The site considered here, on a bacterial O-acetyl-ADP-ribose deacetylase, mixes exposed isoleucines and aromatic rings with lysines and carboxylates across helices, strands and loops. A nanobody must cover the nonpolar patches without leaving nearby charges buried and unpaired. Both the structures and the effects on binding described below are computed, not measured.

Target sequence: MGLQFIKGDITEIKADVIVNAANTELKHGGGVARAILLKGGKIIQEESDKIGWVDLGDFAITSAGNLKAKKIVHIPTIDYKNSKKISYSMLESVLIKVFSWCKENKMKSIALPLLGTGVVGLEKERAKEIIKKVARDFEDLDVMVVEK

Starting nanobody: QVQLVESGGGLVQAGGSLRLSCAASGRTPDIFAVGWFRQAPGKEREFVAAIRRIFDETYYADSVKGRFTISRDNAKNTVYLQMNSLKPEDTAVYYCAATTLGTGGRFLPELFDYWGQGTQVTVSS

Modelled complex:
């Protein structure tokens, strides 16, 4: 069990948890978020609308619809309303929270994109190092980092 | 499929204390948070307090801050609401509720899919 870097389509991955690169309003209109909504179905947006908002540095959880997962964890990387973006320190903090939630709820596997490396502009190699650093403390969790 | 059962309600004089319990039984889905809501006659359900399973982060409505404390005993699968310095305005039916949907501090009733039957709290003046 461990950490893998995979090229592929995150919406096709089988895992207990799939991570969405969300915005703070949970409006799934582009990128990974749009792909997750299209493949997973409208229930994901309907549940996101009940939640309504999630701050940078925190996360939201919905059902996974038609995805091959038990849950979707939505990690916002951009706050369009307040013109803010996730920082490296926020990324580390929220990953600790999410992986801790996985442990508490006996989730065995998680698939995530390279959060914050697109429009937000975090450097890929540094984002990977943060994921590796956090994953070291969660030996029973299979972590799949999915890149297109 | 999860059942939530409240206990600990009753009649108490203003200034007094009560401790409510919410026991979960049955199949336990991946619960993200447990909260307490209350409903006085003729009013909508309102948020009182919540505890997230992650780091046991707690949240309170402004009207109860400093007087009420929410806590969790994971081993007993039970959430408690300690209510101190009770006021007649606290009179209501108190409901335990649970959600599998994650939020960062907004606890609207619509977020919650599992509800207990409620327990009456009456604070006499």

Numbering is sequential along each chain rather than by an antibody scheme. Residues belong to the nanobody unless identified as the target's. Each mutant is built on and compared with the running best, initially the starting nanobody.

## Mutant 1

Arg52→Gly/Glu57→Asp alters CDR2, where Arg52 forms a salt bridge with target Asp58 and lies near target Lys97, which Glu57 grazes. Predicted binding trails that of the running best by a wide margin. No reliable pose emerges. Losing the salt bridge is a plausible cause, although the swaps are not tested separately.

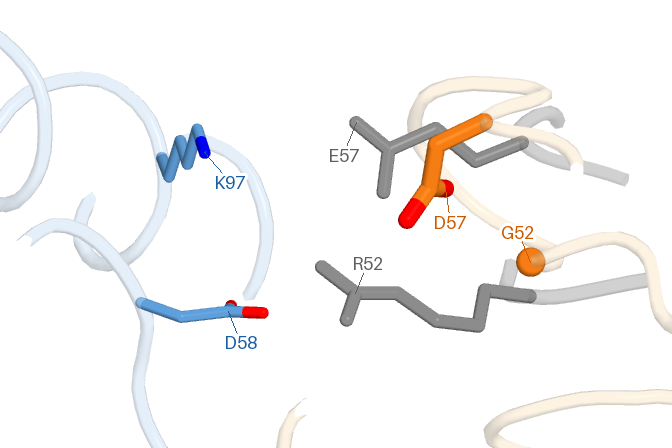
Arg52→Gly/Glu57→Asp, with old side chains in gray, new ones in orange, and target Asp58 and Lys97 in blue. These views use one predicted model apiece and draw its polar contacts as dashes; some don't hold up in repeat predictions, and the text doesn't count them.

## Mutant 2

Phe32→Arg/Arg53→Ala/Thr100→Leu/Gly102→Asp spans all three CDRs. Phe32 rests on target Phe59 and Ile61, Arg53 pairs with target Glu104, and Thr100 brushes target Ile61 and Lys71. Gly102 makes a backbone-to-backbone hydrogen bond with target Ile61. There is reason to expect much weaker binding. The complex cannot be modelled with confidence. Two new charges beside a nonpolar patch could be costly, but no single swap can be blamed.

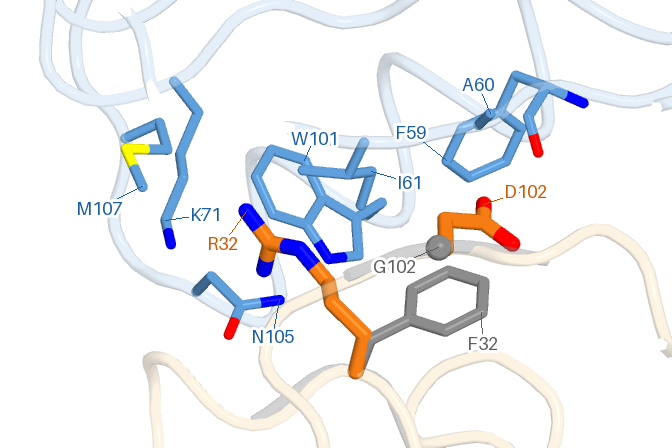
Gly102→Asp and Phe32→Arg, laid onto the earlier design's pose near target Phe59, Ile61 and Trp101.

## Mutant 3

Gly102→Phe changes only the CDR3 residue that bonds to the backbone of target Ile61. Modelled binding deteriorates sharply, and the nanobody finds no convincing placement. The close approach to the target's strand probably leaves no room for the ring, or needs a backbone conformation that favors glycine.

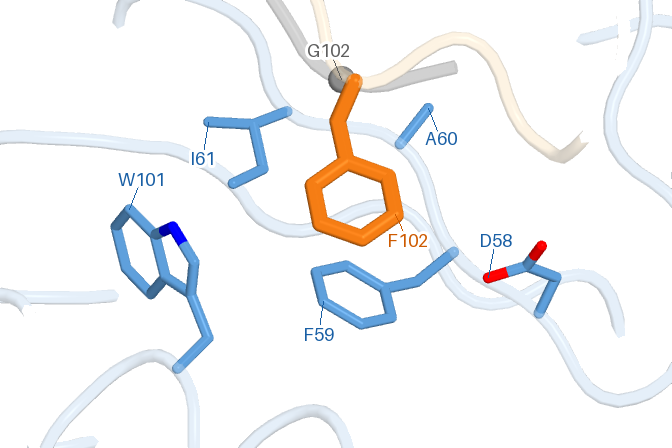
Gly102→Phe beside target Phe59, Ala60 and Ile61.

## Mutant 4

Arg53→Gln removes the CDR2 charge that packs against and pairs with target Glu104. In its presence, computed binding appears essentially unaffected, and the running best is retained. Gln53 only skims target Glu104, while Leu101 gains contact with target Lys50. The salt bridge seems dispensable, perhaps because water competes well for both charges.

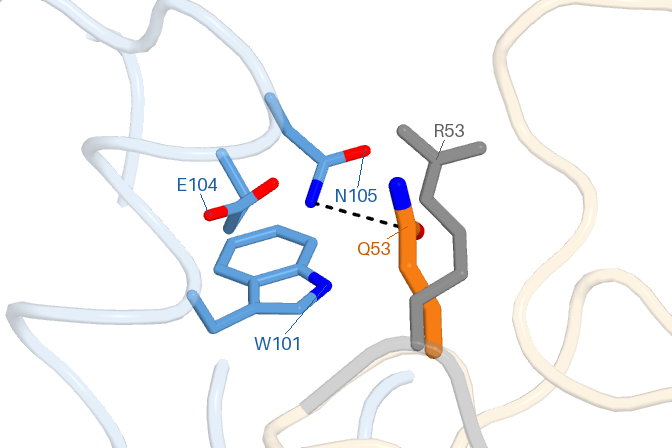
Arg53→Gln near target Trp101, Glu104 and Asn105.

## Mutant 5

Leu111→Val shortens a CDR3 side chain that lies against target Ile51. Predicted binding surpasses that of the running best, and the swap is carried forward. Val111 meets both Lys50 and Ile51 of the target, and Phe55 gains contact with target Ser100. The compact, branched side chain may let the loop settle more snugly against this helix.

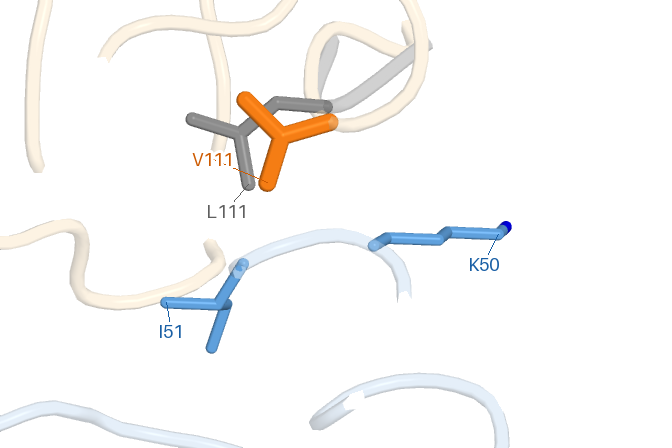
Leu111→Val with target Lys50 and Ile51.

## Mutant 6

Arg53→Asn/Thr99→Val changes an arginine that now only grazes target Glu104 and Asn105, and a CDR3 threonine with no persistent target contact. The pair is expected to make binding far weaker. Asn53 keeps a faint contact with target Asn105, Val99 stays clear of the target, and Val111 loses its packing on target Lys50. These modest shifts do not explain so large a drop.

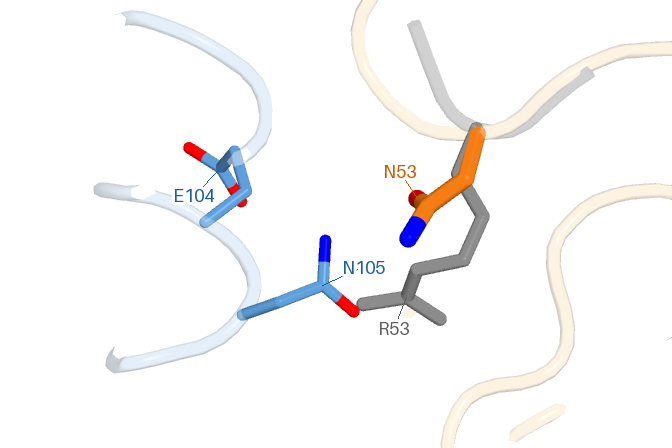
Arg53→Asn near target Glu104 and Asn105.

## Mutant 7

Ile54→Phe/Leu101→Phe enlarges two aliphatic residues. Ile54 sits against target Lys97, Ser100 and Trp101, and Leu101 against target Glu47 and Ile51. Computed binding deteriorates markedly, with no dependable pose. Rigid rings may not fit where the smaller side chains do, though either swap could be responsible.

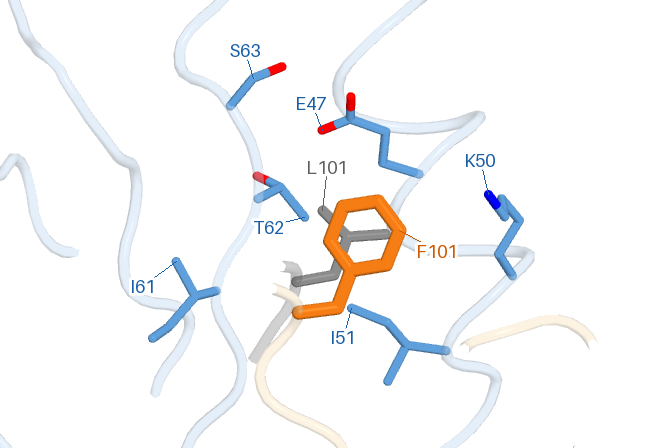
Leu101→Phe among target Glu47, Lys50, Ile51 and Thr62.

## Mutant 8

In Tyr59→Lys/Leu101→Phe/Thr103→Asp/Gly105→Ala, only Leu101 starts with firm contacts, to target Glu47 and Ile51. Tyr59 and Gly105 brush target Asp58, and Thr103 brushes target Ile51 and Phe59. Binding appears greatly diminished in the prediction, and the pose is uncertain. Phe101 is again a suspect, as is a carboxylate at 103 facing nonpolar side chains.

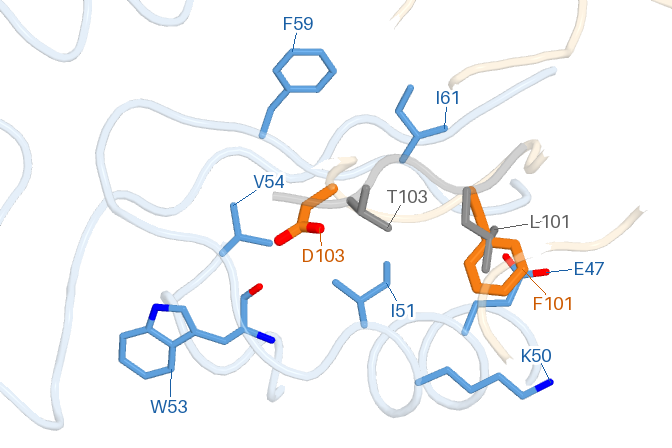
Leu101→Phe and Thr103→Asp near target Glu47, Ile51 and Phe59.

## Mutant 9

Arg53→Asn/Ile54→Val/Arg106→Tyr/Leu108→Lys remodels CDR2 and CDR3. Arg53 grazes target Glu104 and Asn105, while Ile54 packs against target Lys97, Ser100 and Trp101. Arg106 lies on target Trp53, and Leu108 skims target Lys50 and Ile51. Predicted binding exceeds that of the running best, and all four swaps are kept.

Tyr106 retains target Trp53 and adds packing and a hydrogen bond with target Asp55, while Lys108 bonds to the backbone of target Lys50. Val54 rests on target Phe59 and Lys97, and Asn53 lightly touches target Trp101 and Asn105. The new hydrogen bonds may help, but credit cannot be divided. Asn53, also present in mutant 6, is evidently tolerated in this setting.

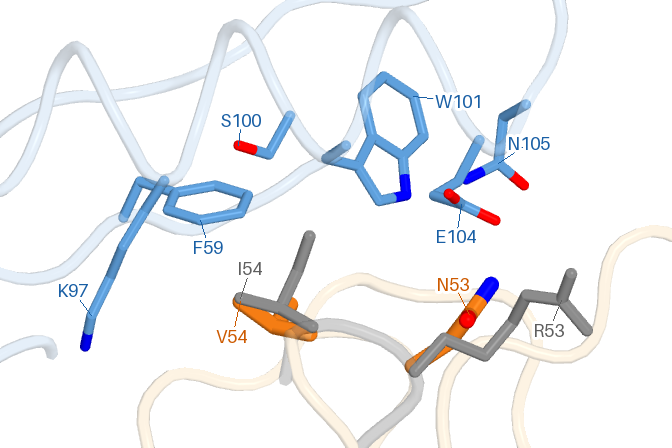
Ile54→Val and Arg53→Asn near target Phe59, Lys97, Trp101 and Asn105.

## Mutant 10

Phe55→Leu replaces a CDR2 ring that lies on target Lys97 and Ser100. There is reason to expect neither stronger nor weaker binding, so the running best stands. Leu55 keeps target Ser100 and gains a backbone hydrogen bond to target Glu104, but Leu101 loses target Ile51, and Val111 loses target Lys50 and Ile51. The gains and losses may cancel.

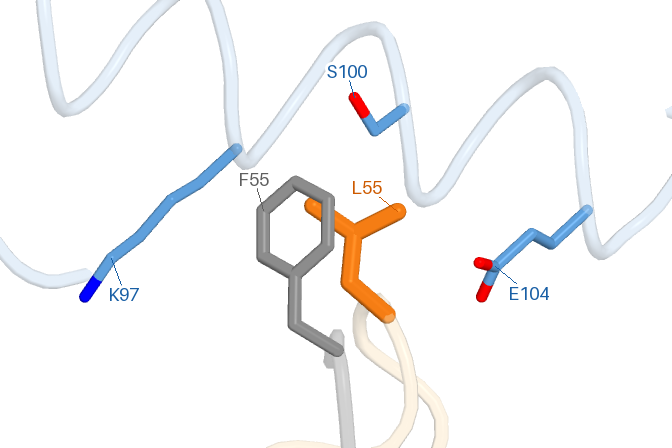
Phe55→Leu with target Lys97, Ser100 and Glu104.

## Mutant 11

Tyr59→Asn removes a CDR2 ring that only just reaches target Asp58. Modelled binding deteriorates, and the swap is not adopted. Asn59 has no lasting target contact. So marginal a loss hardly explains the result, and the tyrosine may instead support the nanobody's own loops.

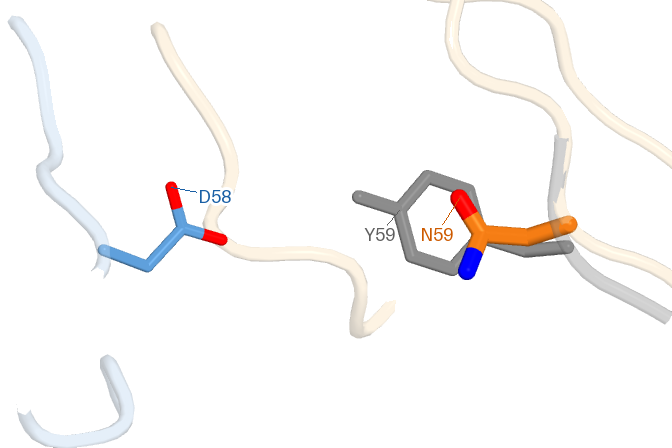
Tyr59→Asn near target Asp58.

## Mutant 12

Asn53→Val/Gly102→Arg/Tyr106→Glu/Lys108→Thr alters a light contact with target Trp101 and Asn105, along with the residues hydrogen-bonded to target Ile61, Asp55 and Lys50, respectively. With these swaps, predicted binding appears severely diminished. No trustworthy pose remains. A bulky residue at 102 might suffice, as in mutant 3, and Glu106 could also repel target Asp55.

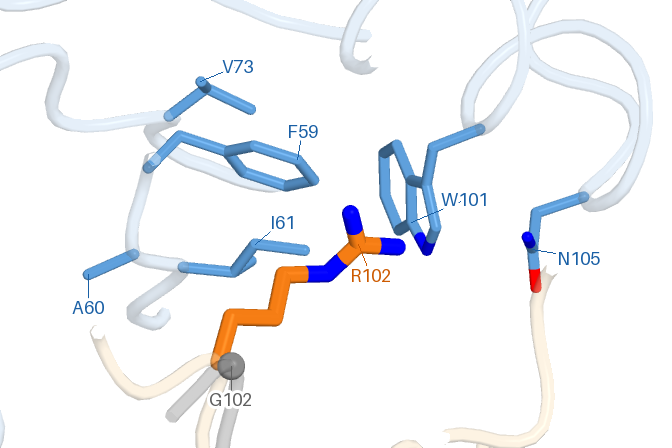
Gly102→Arg, laid onto the earlier design's pose near target Phe59, Ile61 and Trp101.

## Mutant 13

Phe55→Leu/Gly105→Arg changes the ring on target Lys97 and Ser100, and a CDR3 glycine that brushes target Asp58. Computed binding surpasses that of the running best, and both swaps are carried forward. Leu55 packs against target Ser100, and Arg105 forms a salt bridge with target Asp55. Because Leu55 alone is neutral on the same background, the gain probably depends on the arginine, whose charge suits this acidic loop.

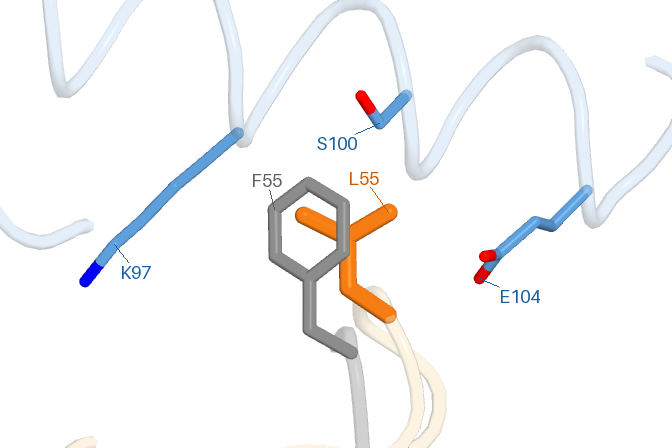
Phe55→Leu beside target Lys97, Ser100 and Glu104.

## Mutant 14

Asp56→Ser/Thr99→Val/Thr103→Val involves two residues without stable target contacts, plus Thr103, which skims target Ile51 and Phe59. The swaps are expected to make binding stronger, and this mutant becomes the running best.

Ser56 and Val99 stay out of contact, and Val103 touches the same residues as lightly as before. Arg105 loses its salt bridge with target Asp55, and Val111 its packing on target Ile51, so contacts do not explain the gain. Trading a hydroxyl for a methyl at 103 may suit the nonpolar surroundings. Val99, like Asn53, now appears in an improved design, suggesting that the drop in mutant 6 depends on context.

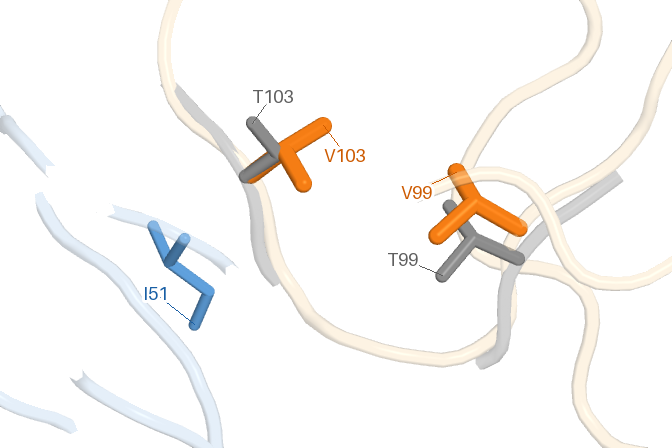
Thr103→Val and Thr99→Val, shown with target Ile51.

## Mutant 15

Asp30→Trp/Gly102→Tyr replaces a CDR1 residue that grazes target Lys71 and the glycine bonded to target Ile61. Predicted binding deteriorates steeply, and no credible pose is found. Tyr102 likely meets the same obstacle as Phe102, leaving the effect of Trp30 unknown.

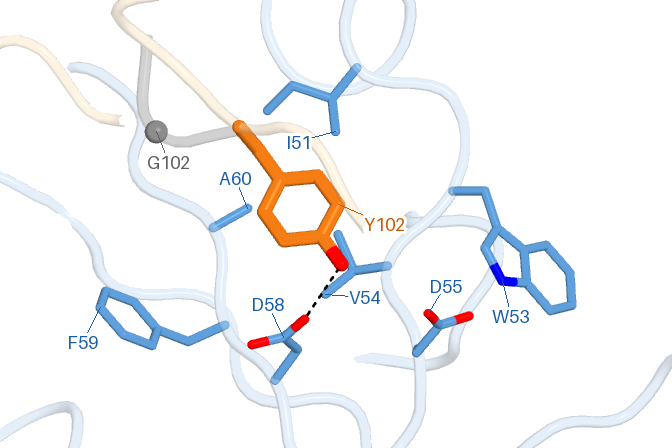
Gly102→Tyr near target Ile51, Val54 and Phe59.

## Mutant 16

Leu101→Phe/Val111→Arg changes two residues on one target helix, where Leu101 covers Glu47, Lys50 and Ile51, and Val111 meets Lys50. Modelled binding appears much diminished, without a well-defined pose. Arg111 could repel target Lys50. Every mutant containing Phe101 fares badly, which suggests crowding, although that swap is never tested alone.

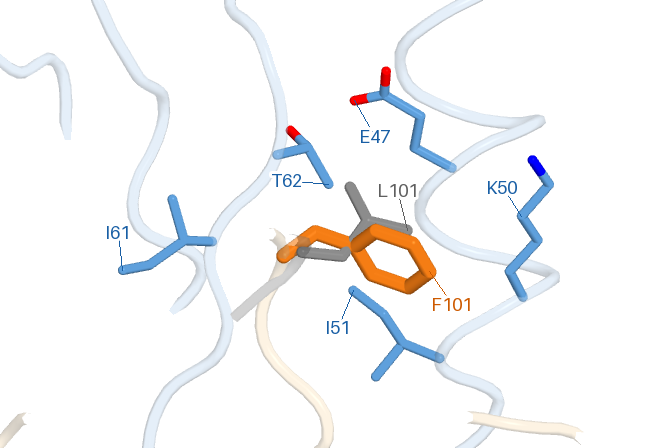
Leu101→Phe against target Glu47, Lys50 and Ile51.

## The resulting design

The best design overall is mutant 14, which accumulates the swaps of mutants 5, 9, 13 and 14. It has a confidently modelled interface and is predicted to bind far better than the starting nanobody.

Final sequence: QVQLVESGGGLVQAGGSLRLSCAASGRTPDIFAVGWFRQAPGKEREFVAAIRNVLSETYYADSVKGRFTISRDNAKNTVYLQMNSLKPEDTAVYYCAAVTLGVGRYFKPEVFDYWGQGTQVTVSS

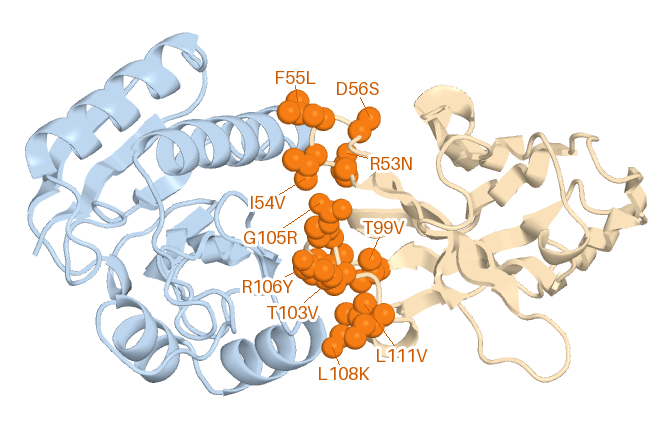
The final complex, with the target in pale blue, the nanobody in pale orange, and side chains that differ from the start as orange spheres.

## What the predictions favor

The clearest preference is for glycine at 102, bonded to the backbone of target Ile61. Around it, the predictions favor moderately sized aliphatic residues: Leu101 on target Glu47, Lys50 and Ile51, Val111 on target Lys50, and Val54 on target Phe59 and Lys97. Aromatic residues fit at Phe32, against target Ile61 and Trp101, and at Tyr106, which covers target Trp53 and hydrogen-bonds to target Asp55.

Polar contacts complete the final model. Arg52 pairs with target Asp58, Glu57 with target Lys97, and Asn53 bonds to target Asn105. Leu55 rests on target Ser100 and makes a backbone hydrogen bond to target Glu104. Position 53 needs no positive charge, whereas arginine seems useful at 105 even though its salt bridge does not persist.

The predictions argue against adding a side chain at 102 or replacing Tyr59 with asparagine. On evidence from combined swaps only, they also disfavor phenylalanine at 101, removal of Arg52, and new charges that face nonpolar patches or like charges.